Scientist: The target is a phage protein from Bacillota, possibly a single domain of it: MTTQKPTISGQTQSGFKYVLKKKDLNNFELFEALSELQDNPLLLPKVVLLLLGCEQKKMLYDHVREKDGTVPIEKIEKEITDIFKQVKEIKN

The starting binder is a nanobody: DVQLVESGGGLVQPGGSLRLSCAYSGSIRRIWAIDWYRQAPGKERELVAGIAFALLGLADSTNYADSVKGRFTISRDSAKNTVYLQMNSLKPEDTAVYYCNAGYIGPSGFEEYWGQGTQVTVSS

Predicted complex (target, then binder):
Amino acid sequence: MTTQKPTISGQTQSGFKYVLKKKDLNNFELFEALSELQDNPLLLPKVVLLLLGCEQKKMLYDHVREKDGTVPIEKIEKEITDIFKQVKEIKN
Amino acid sequence: DVQLVESGGGLVQPGGSLRLSCAYSGSIRRIWAIDWYRQAPGKERELVAGIAFALLGLADSTNYADSVKGRFTISRDSAKNTVYLQMNSLKPEDTAVYYCNAGYIGPSGFEEYWGQGTQVTVSS
Repeated sequence: MTTQKPTISGQTQSGFKYVLKKKDLNNFELFEALSELQDNPLLLPKVVLLLLGCEQKKMLYDHVREKDGTVPIEKIEKEITDIFKQVKEIKN
Repeated sequence: DVQLVESGGGLVQPGGSLRLSCAYSGSIRRIWAIDWYRQAPGKERELVAGIAFALLGLADSTNYADSVKGRFTISRDSAKNTVYLQMNSLKPEDTAVYYCNAGYIGPSGFEEYWGQGTQVTVSS
């Protein structure tokens, strides 16, 4: 018997709480953006949008925002990598 | 398609050191992470250490289980397509089969590949 939840929720190492829709993880446009990311780092905001949606993207930006208002690229990358690692571990 | 081959396991005395290797081949550009897991007899497989390959070329990110922090070090030699697990100050409770696991971005989303494992035995 297989029971599937429509969402996956978790918290990154820095404390960002997220909720992913499983349908978004099975989205070909997300796969396409990820497959091109190494060759075009400017796709990172698109990956964030496809993975989290608009509301959580804004929340993520605010979560890592520095006192001077900047959103550091390396912190965004770390948060996204943390989410991917947790998704990978759930499948195991 | 990705293939993983672990090596470097063996028998060692408590306090000793070993270096495990995970050689990866195939569609290596799609690999985004290599993790080491271990499984002792009668126990569940557990994450030991992981390295996430830099998505934007900035820096690889490493993580460790609390039980191995300060004793184990994961590293990557991309020229040799190999990830290493340096294990120092080994204890009998580190005895397990160690498995390499690759995170892979494929057409059906996130995929995983496993190696066959290498035995590490720490005995007094």

With residues numbered sequentially along each chain, what does the site look like?

Colleague: It is mostly helical. The binder's CDR2 lies against target Leu37, Pro41 and Glu77, while CDR3 covers target Phe31, Leu34 and Phe84. At the polar edge, binder Asp35 forms salt bridges with target Lys85 and Lys88. All the structures and binding outcomes here are computational estimates, and none has been measured.

Scientist: Each trial builds on the best design so far, the parent. Does Trp32Tyr, in CDR1, gain or lose predicted affinity?

Colleague: It gains predicted affinity and becomes the parent. Tryptophan lies against target Phe84, Lys85 and Lys88. Tyrosine gives up Lys85, but the neighbouring binder Ala33 now meets both lysines, and the backbone of binder Leu58 gains a hydrogen bond to target Glu77. The smaller ring may let the binder settle closer.

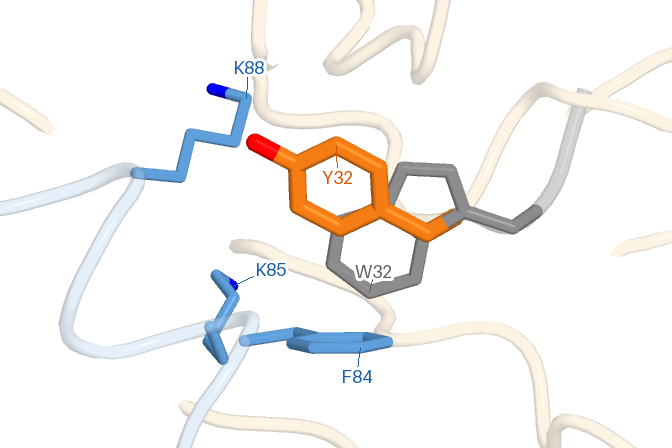
Trp32Tyr beside target Phe84, Lys85 and Lys88, with the old side chain gray, the new one orange and target residues blue. In every panel, a dashed line is a polar contact in that particular model; some don't hold up in repeat predictions, and the text doesn't count them.

Scientist: Does Ile105Val, in CDR3, make the modelled association less stable?

Colleague: No, predicted stability is about the same, and the parent stays. Isoleucine touches target Leu34 and Phe84, while valine, a carbon shorter, keeps only Leu34. That lost contact seems to contribute little.

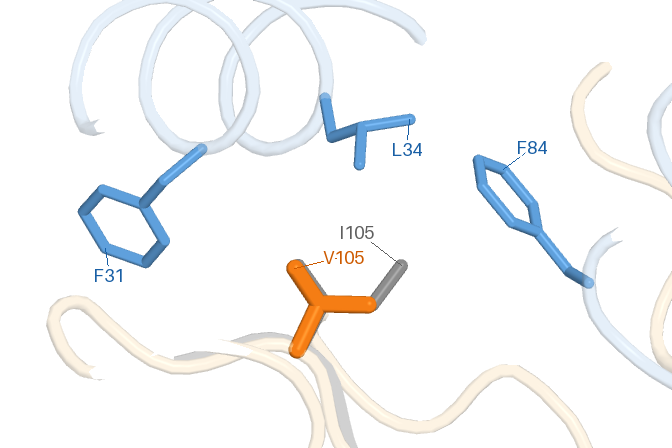
Ile105Val with target Phe31, Leu34 and Phe84.

Scientist: Would Leu55Ile+Phe110Tyr, in CDR2 and CDR3, be expected to disrupt binding?

Colleague: Yes, predicted binding is weaker, so the pair is dropped. In the parent, Leu55 nestles among target Leu37, Ile80 and Phe84, and Phe110 rests against target Leu25 and Phe84. The variant has no reliable bound structure. Branching nearer the backbone or a hydroxyl on a hydrophobic surface could each be responsible.

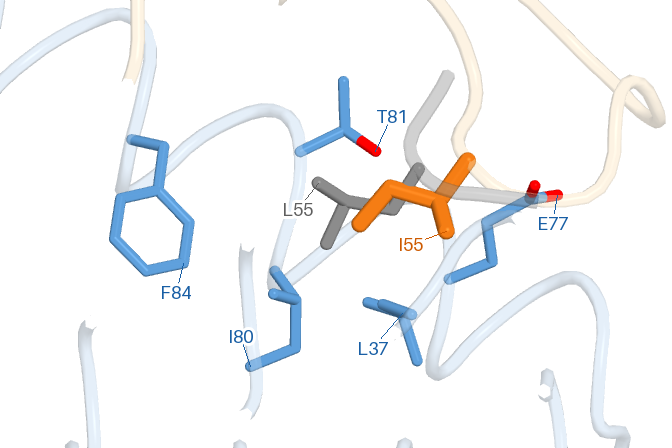
Leu55Ile with target Leu37, Glu77, Ile80, Thr81 and Phe84.

Scientist: Is it true that Leu56Val+Leu58Ala, both in CDR2, would leave predicted binding unaffected?

Colleague: No, predicted binding rises, and this is the new parent. Val56 keeps target Leu37 and Pro41 but lets go of Ile73. Ala58 loses the leucine's packing with target Glu74 and Glu77, though both positions keep their backbone hydrogen bonds to Glu77. Binder Leu55 now also meets target Glu77 and Thr81, so trimming its neighbours may seat it better. A few other contacts come and go, and neither replacement can take sole credit.

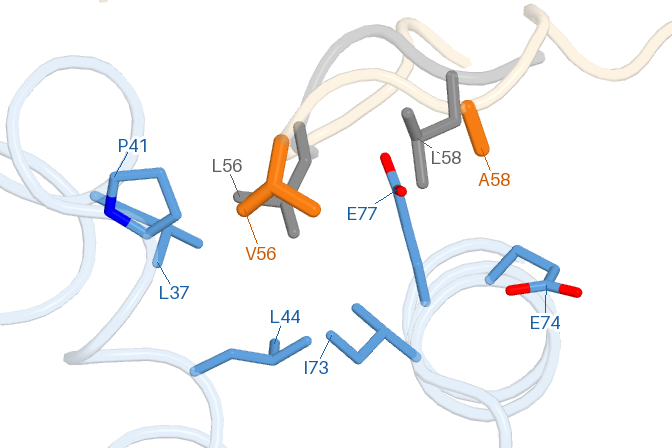
Leu56Val+Leu58Ala with target Leu37, Pro41, Ile73, Glu74 and Glu77.

Scientist: Is Leu55Arg+Ala58Arg predicted to bind less well than the parent?

Colleague: Yes, far weaker binding is predicted, and it is rejected. With target Glu77 so near, arginine might look attractive, but Leu55 occupies a largely hydrophobic hollow and Ala58 bonds through its backbone. No dependable complex emerges. Burying a long, charged side chain at 55 is a plausible cause, though Arg58 may contribute.

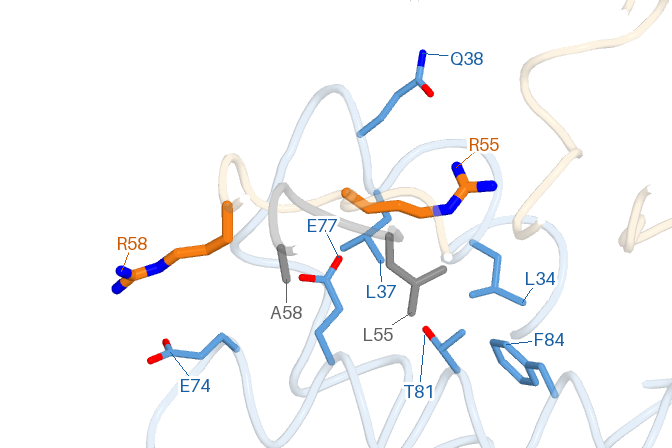
Leu55Arg+Ala58Arg with target Leu37, Glu74, Glu77, Thr81 and Phe84.

Scientist: How would you characterise Tyr32Met+Gly106Pro, in CDR1 and CDR3?

Colleague: Predicted binding is severely impaired, and the parent stands. Tyr32 sets a flat ring against target Phe84 and Lys88, while Gly106 only grazes target Phe31. The variant's placement is too uncertain to read new contacts. Flexible methionine may be a poor substitute for the ring, or proline may force the loop out of shape.

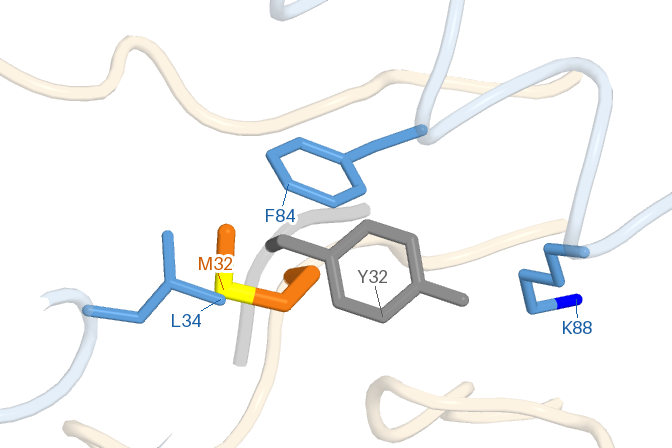
Tyr32Met with target Leu34, Phe84 and Lys88.

Scientist: Does Ala52Gln+Phe110Ile, in CDR2 and CDR3, gain or lose predicted affinity?

Colleague: It loses a great deal of predicted affinity and is discarded. Ala52 sits against target Lys85, and Phe110 spans target Leu25, Phe84 and Val87. Without a trustworthy structure, I can only infer that glutamine crowds the lysine, or that isoleucine, though hydrophobic, cannot cover what the ring does.

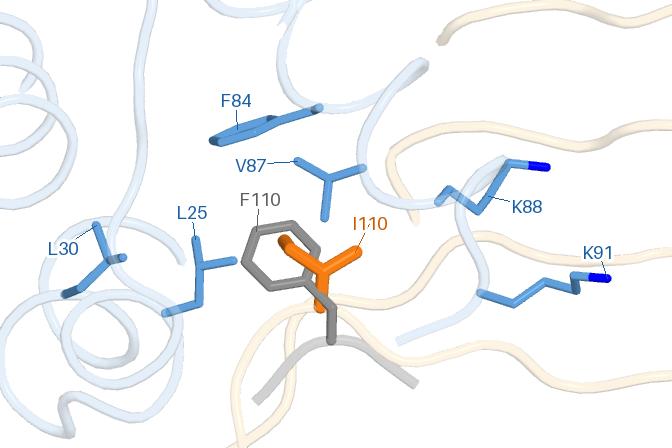
Phe110Ile with target Leu25, Phe84, Val87 and Lys88.

Scientist: Does Gly57Tyr+Ile105Val, in those same loops, make the modelled association less stable?

Colleague: No, it is predicted to become more stable, and both replacements carry forward. Gly57 hardly reaches target Glu77. Tyrosine lays a ring against target Pro41 and Ile73 and gains a backbone hydrogen bond to Glu77, although binder Val56 loses its packing there. Val105 touches target Phe31 and Leu34, as isoleucine does in this parent. Since Ile105Val alone is neutral in the earlier trial, the tyrosine probably supplies the gain.

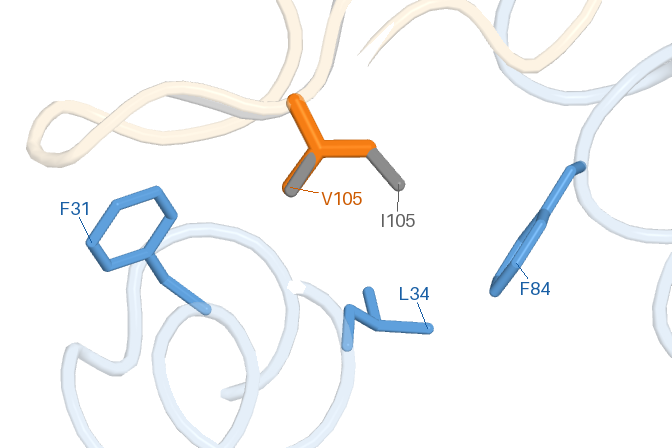
Ile105Val with target Phe31, Leu34 and Phe84.

Scientist: Would Phe53Tyr+Leu55Val, both in CDR2, be expected to disrupt binding?

Colleague: Yes, the predicted disruption is large, so neither is kept. Phe53 only brushes target Thr81, whereas Leu55 contacts target Leu37, Glu77, Ile80, Thr81 and Phe84. The variant cannot be placed with confidence. Valine may underfill the hollow, which fits the losses with isoleucine and arginine if leucine's shape matters, but each of those trials includes another replacement.

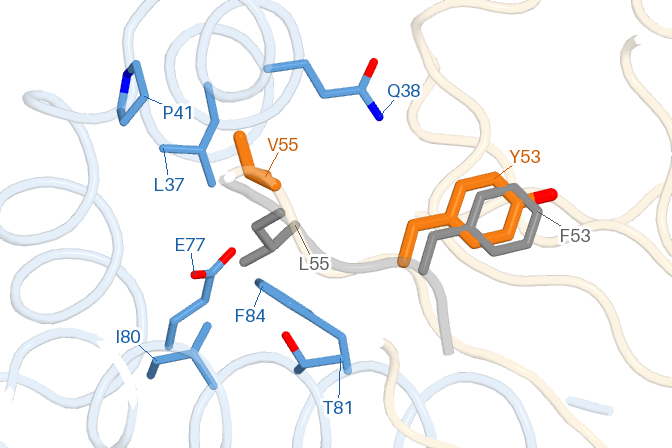
Phe53Tyr+Leu55Val with target Leu37, Glu77, Ile80, Thr81 and Phe84.

Scientist: Is it true that Val56Ser+Phe110Arg would leave predicted binding unaffected?

Colleague: No, predicted binding drops sharply, and the parent is retained. Val56 covers target Leu37 and Pro41, and Phe110 covers target Leu25 and Phe84. No credible bound arrangement is found. Both replacements offer polar groups to hydrophobic surfaces, which probably makes it harder to shed water on binding.

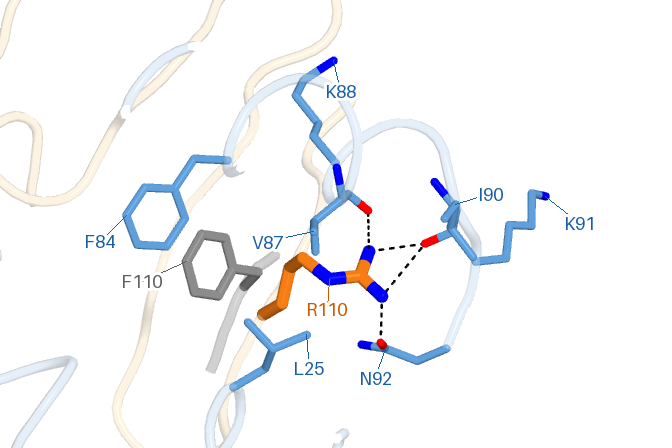
Phe110Arg with target Leu25, Phe84, Val87 and Lys91.

Scientist: Is Tyr57Phe+Pro107Leu, in CDR2 and CDR3, expected to bind less well than the parent?

Colleague: Yes, weaker binding is expected, and the pair is set aside. Phe57 preserves the tyrosine's contacts with target Pro41, Ile73 and Glu77. Pro107 lies against target Phe28 and Phe31, but leucine keeps only Phe28. That points toward position 107, where proline may also stiffen the loop.

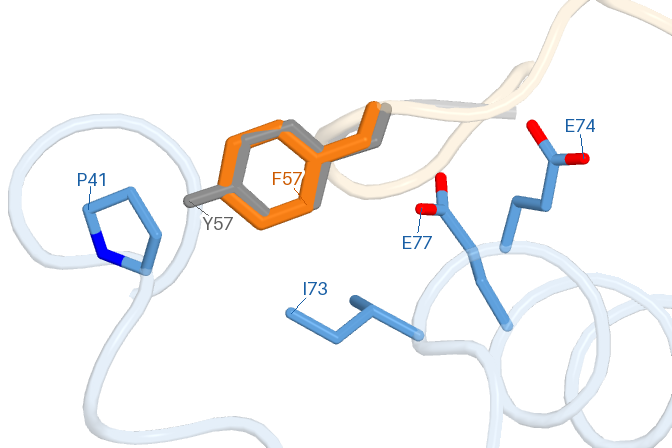
Tyr57Phe with target Pro41, Ile73, Glu74 and Glu77.

Scientist: Characterise the binding outcome of Tyr57Glu+Ala58Gly.

Colleague: Binding is predicted to be impaired, so the parent holds. Glu57 retains the backbone hydrogen bond to target Glu77, but loses Pro41 and Ile73 and brings negative charge to an acidic neighbourhood. Gly58 gives up alanine's hydrogen bond to Glu77 and its packing with target Glu77 and Lys78. A new hydrogen bond from binder Ser61 to Lys78 apparently cannot compensate.

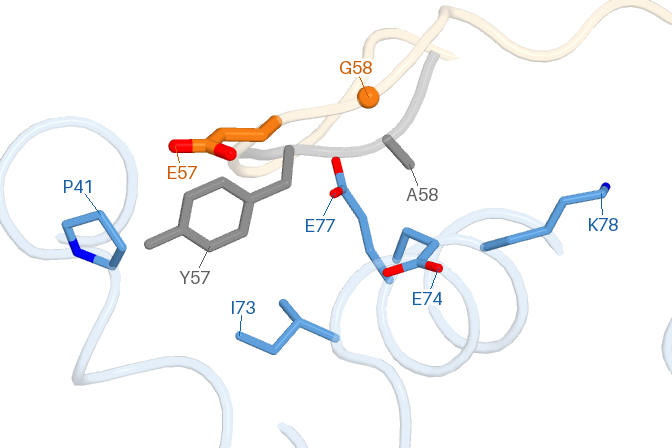
Tyr57Glu+Ala58Gly with target Pro41, Ile73, Glu77 and Lys78.

Scientist: Does Gly106Gln+Gly109Ser, both in CDR3, gain or lose predicted affinity?

Colleague: Predicted affinity falls steeply, and it is not adopted. Before and after, position 106 just skims target Phe31, and 109 skims target Leu25 and Asn26. Binder Ser61 even gains a hydrogen bond to target Lys78. The contacts don't explain the loss; perhaps one of the new side chains strains the loop.

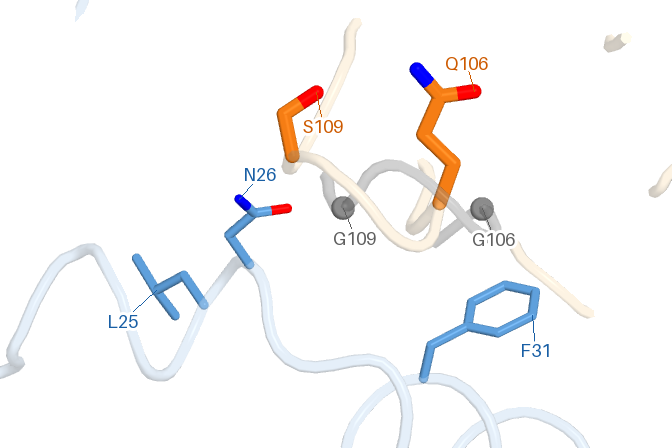
Gly106Gln+Gly109Ser with target Leu25, Asn26 and Phe31.

Scientist: Does Val105Trp+Gly106Ser make the modelled association less stable?

Colleague: No, the modelled association is more stable, and this becomes the parent. Tryptophan keeps valine's contacts with target Phe31 and Leu34 and extends to Phe84. Ser106, like glycine, scarcely meets Phe31, so that position can accept a small side chain. The broad ring plausibly covers the hydrophobic patch better, though its effect isn't separated from serine's.

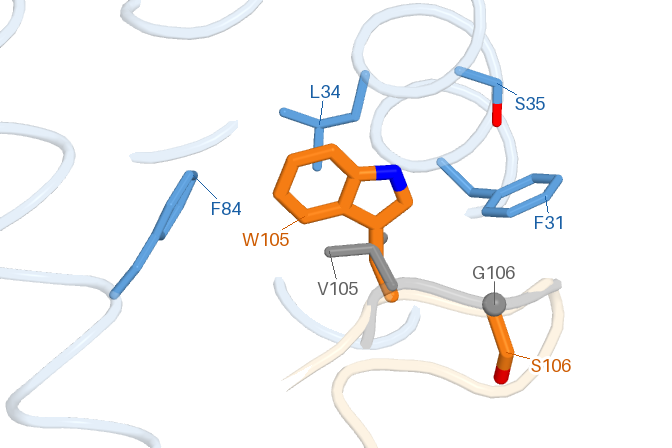
Val105Trp+Gly106Ser with target Phe31, Leu34, Ser35 and Phe84.

Scientist: Would Tyr57Gly+Trp105Ile, which restores both starting residues, be expected to disrupt binding?

Colleague: Yes, predicted binding weakens, and both aromatics stay. Gly57 loses the tyrosine's contacts with target Pro41, Leu44 and Ile73, along with its backbone hydrogen bond to Glu77. Ile105 keeps target Phe31 and Leu34 but falls short of Phe84. Binder Val56 regains Glu77, seemingly too little to make up for the rings.

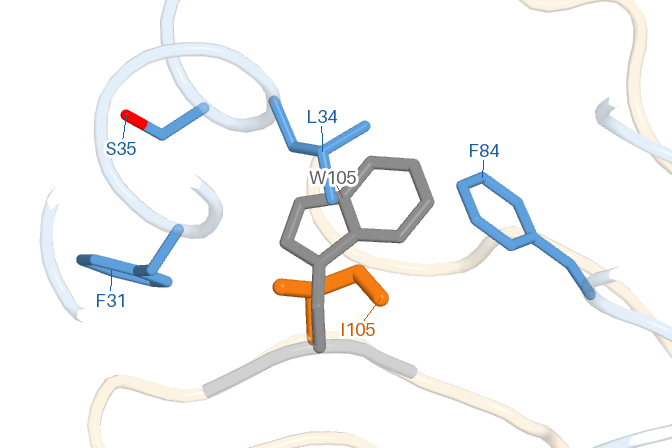
Trp105Ile with target Phe31, Leu34, Ser35 and Phe84.

Scientist: Is it true that Tyr57Phe+Asn101Thr, in CDR2 and CDR3, would leave predicted binding unaffected?

Colleague: No, binding is predicted to rise, and both are kept. Phe57 holds the same contacts as tyrosine, suggesting the hydroxyl is dispensable. Thr101 keeps asparagine's hydrogen bond to target Lys88. That lysine gains packing with binder Asp35 and a salt bridge with binder Glu112, which gives up its hydrogen bond to target Asn92. Better pairing around Lys88 may explain the gain, but neither replacement is tested alone.

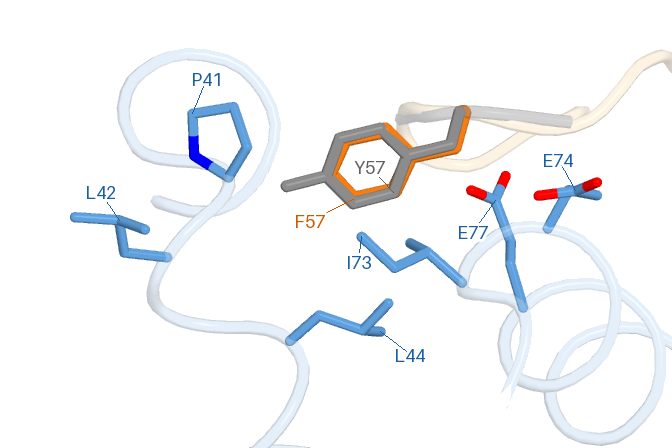
Tyr57Phe with target Pro41, Leu44, Ile73 and Glu77.

Scientist: Which design is best overall?

Colleague: That last one, which has a confidently modelled interface and is predicted to bind far better than the start. It carries Trp32Tyr+Leu56Val+Gly57Phe+Leu58Ala+Asn101Thr+Ile105Trp+Gly106Ser.

Its sequence is: DVQLVESGGGLVQPGGSLRLSCAYSGSIRRIYAIDWYRQAPGKERELVAGIAFALVFAADSTNYADSVKGRFTISRDSAKNTVYLQMNSLKPEDTAVYYCTAGYWSPSGFEEYWGQGTQVTVSS

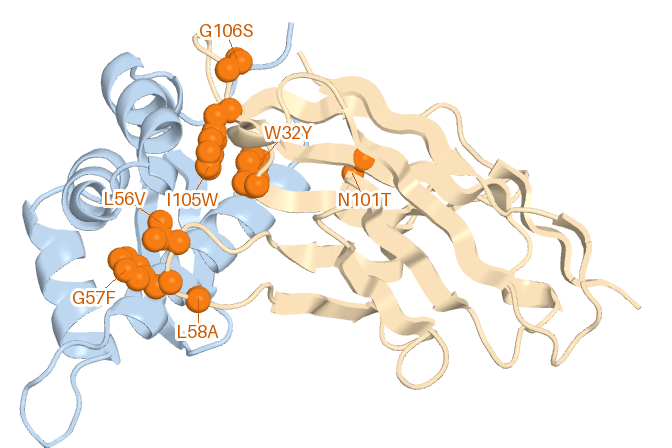
The whole final complex, with the target pale blue, the binder pale orange and side chains that differ from the start as orange spheres.

Scientist: So what does this target want from a binder?

Colleague: The predictions favor well-fitted hydrophobic side chains bordered by polar pairs. In CDR2, that means Leu55 between target Leu37 and Phe84, compact Val56 and Ala58, and an aromatic at 57 against target Pro41, Leu44 and Ile73, with the loop's backbone bonding to Glu77. Around target Phe84 they favor the rings of binder Tyr32, Trp105 and Phe110, with Pro107 against target Phe28 and Phe31. At the edge, binder Asp35, Thr101 and Glu112 engage target Lys88, and binder Arg29 pairs with target Asp39.

They disfavor replacing Leu55 or Phe110, even conservatively, putting polar or charged groups at 56 or 57, and losing Pro107. Positions 52, 106 and 109 look safest kept small. All these warnings come from paired replacements, so the blame on any single position remains an inference.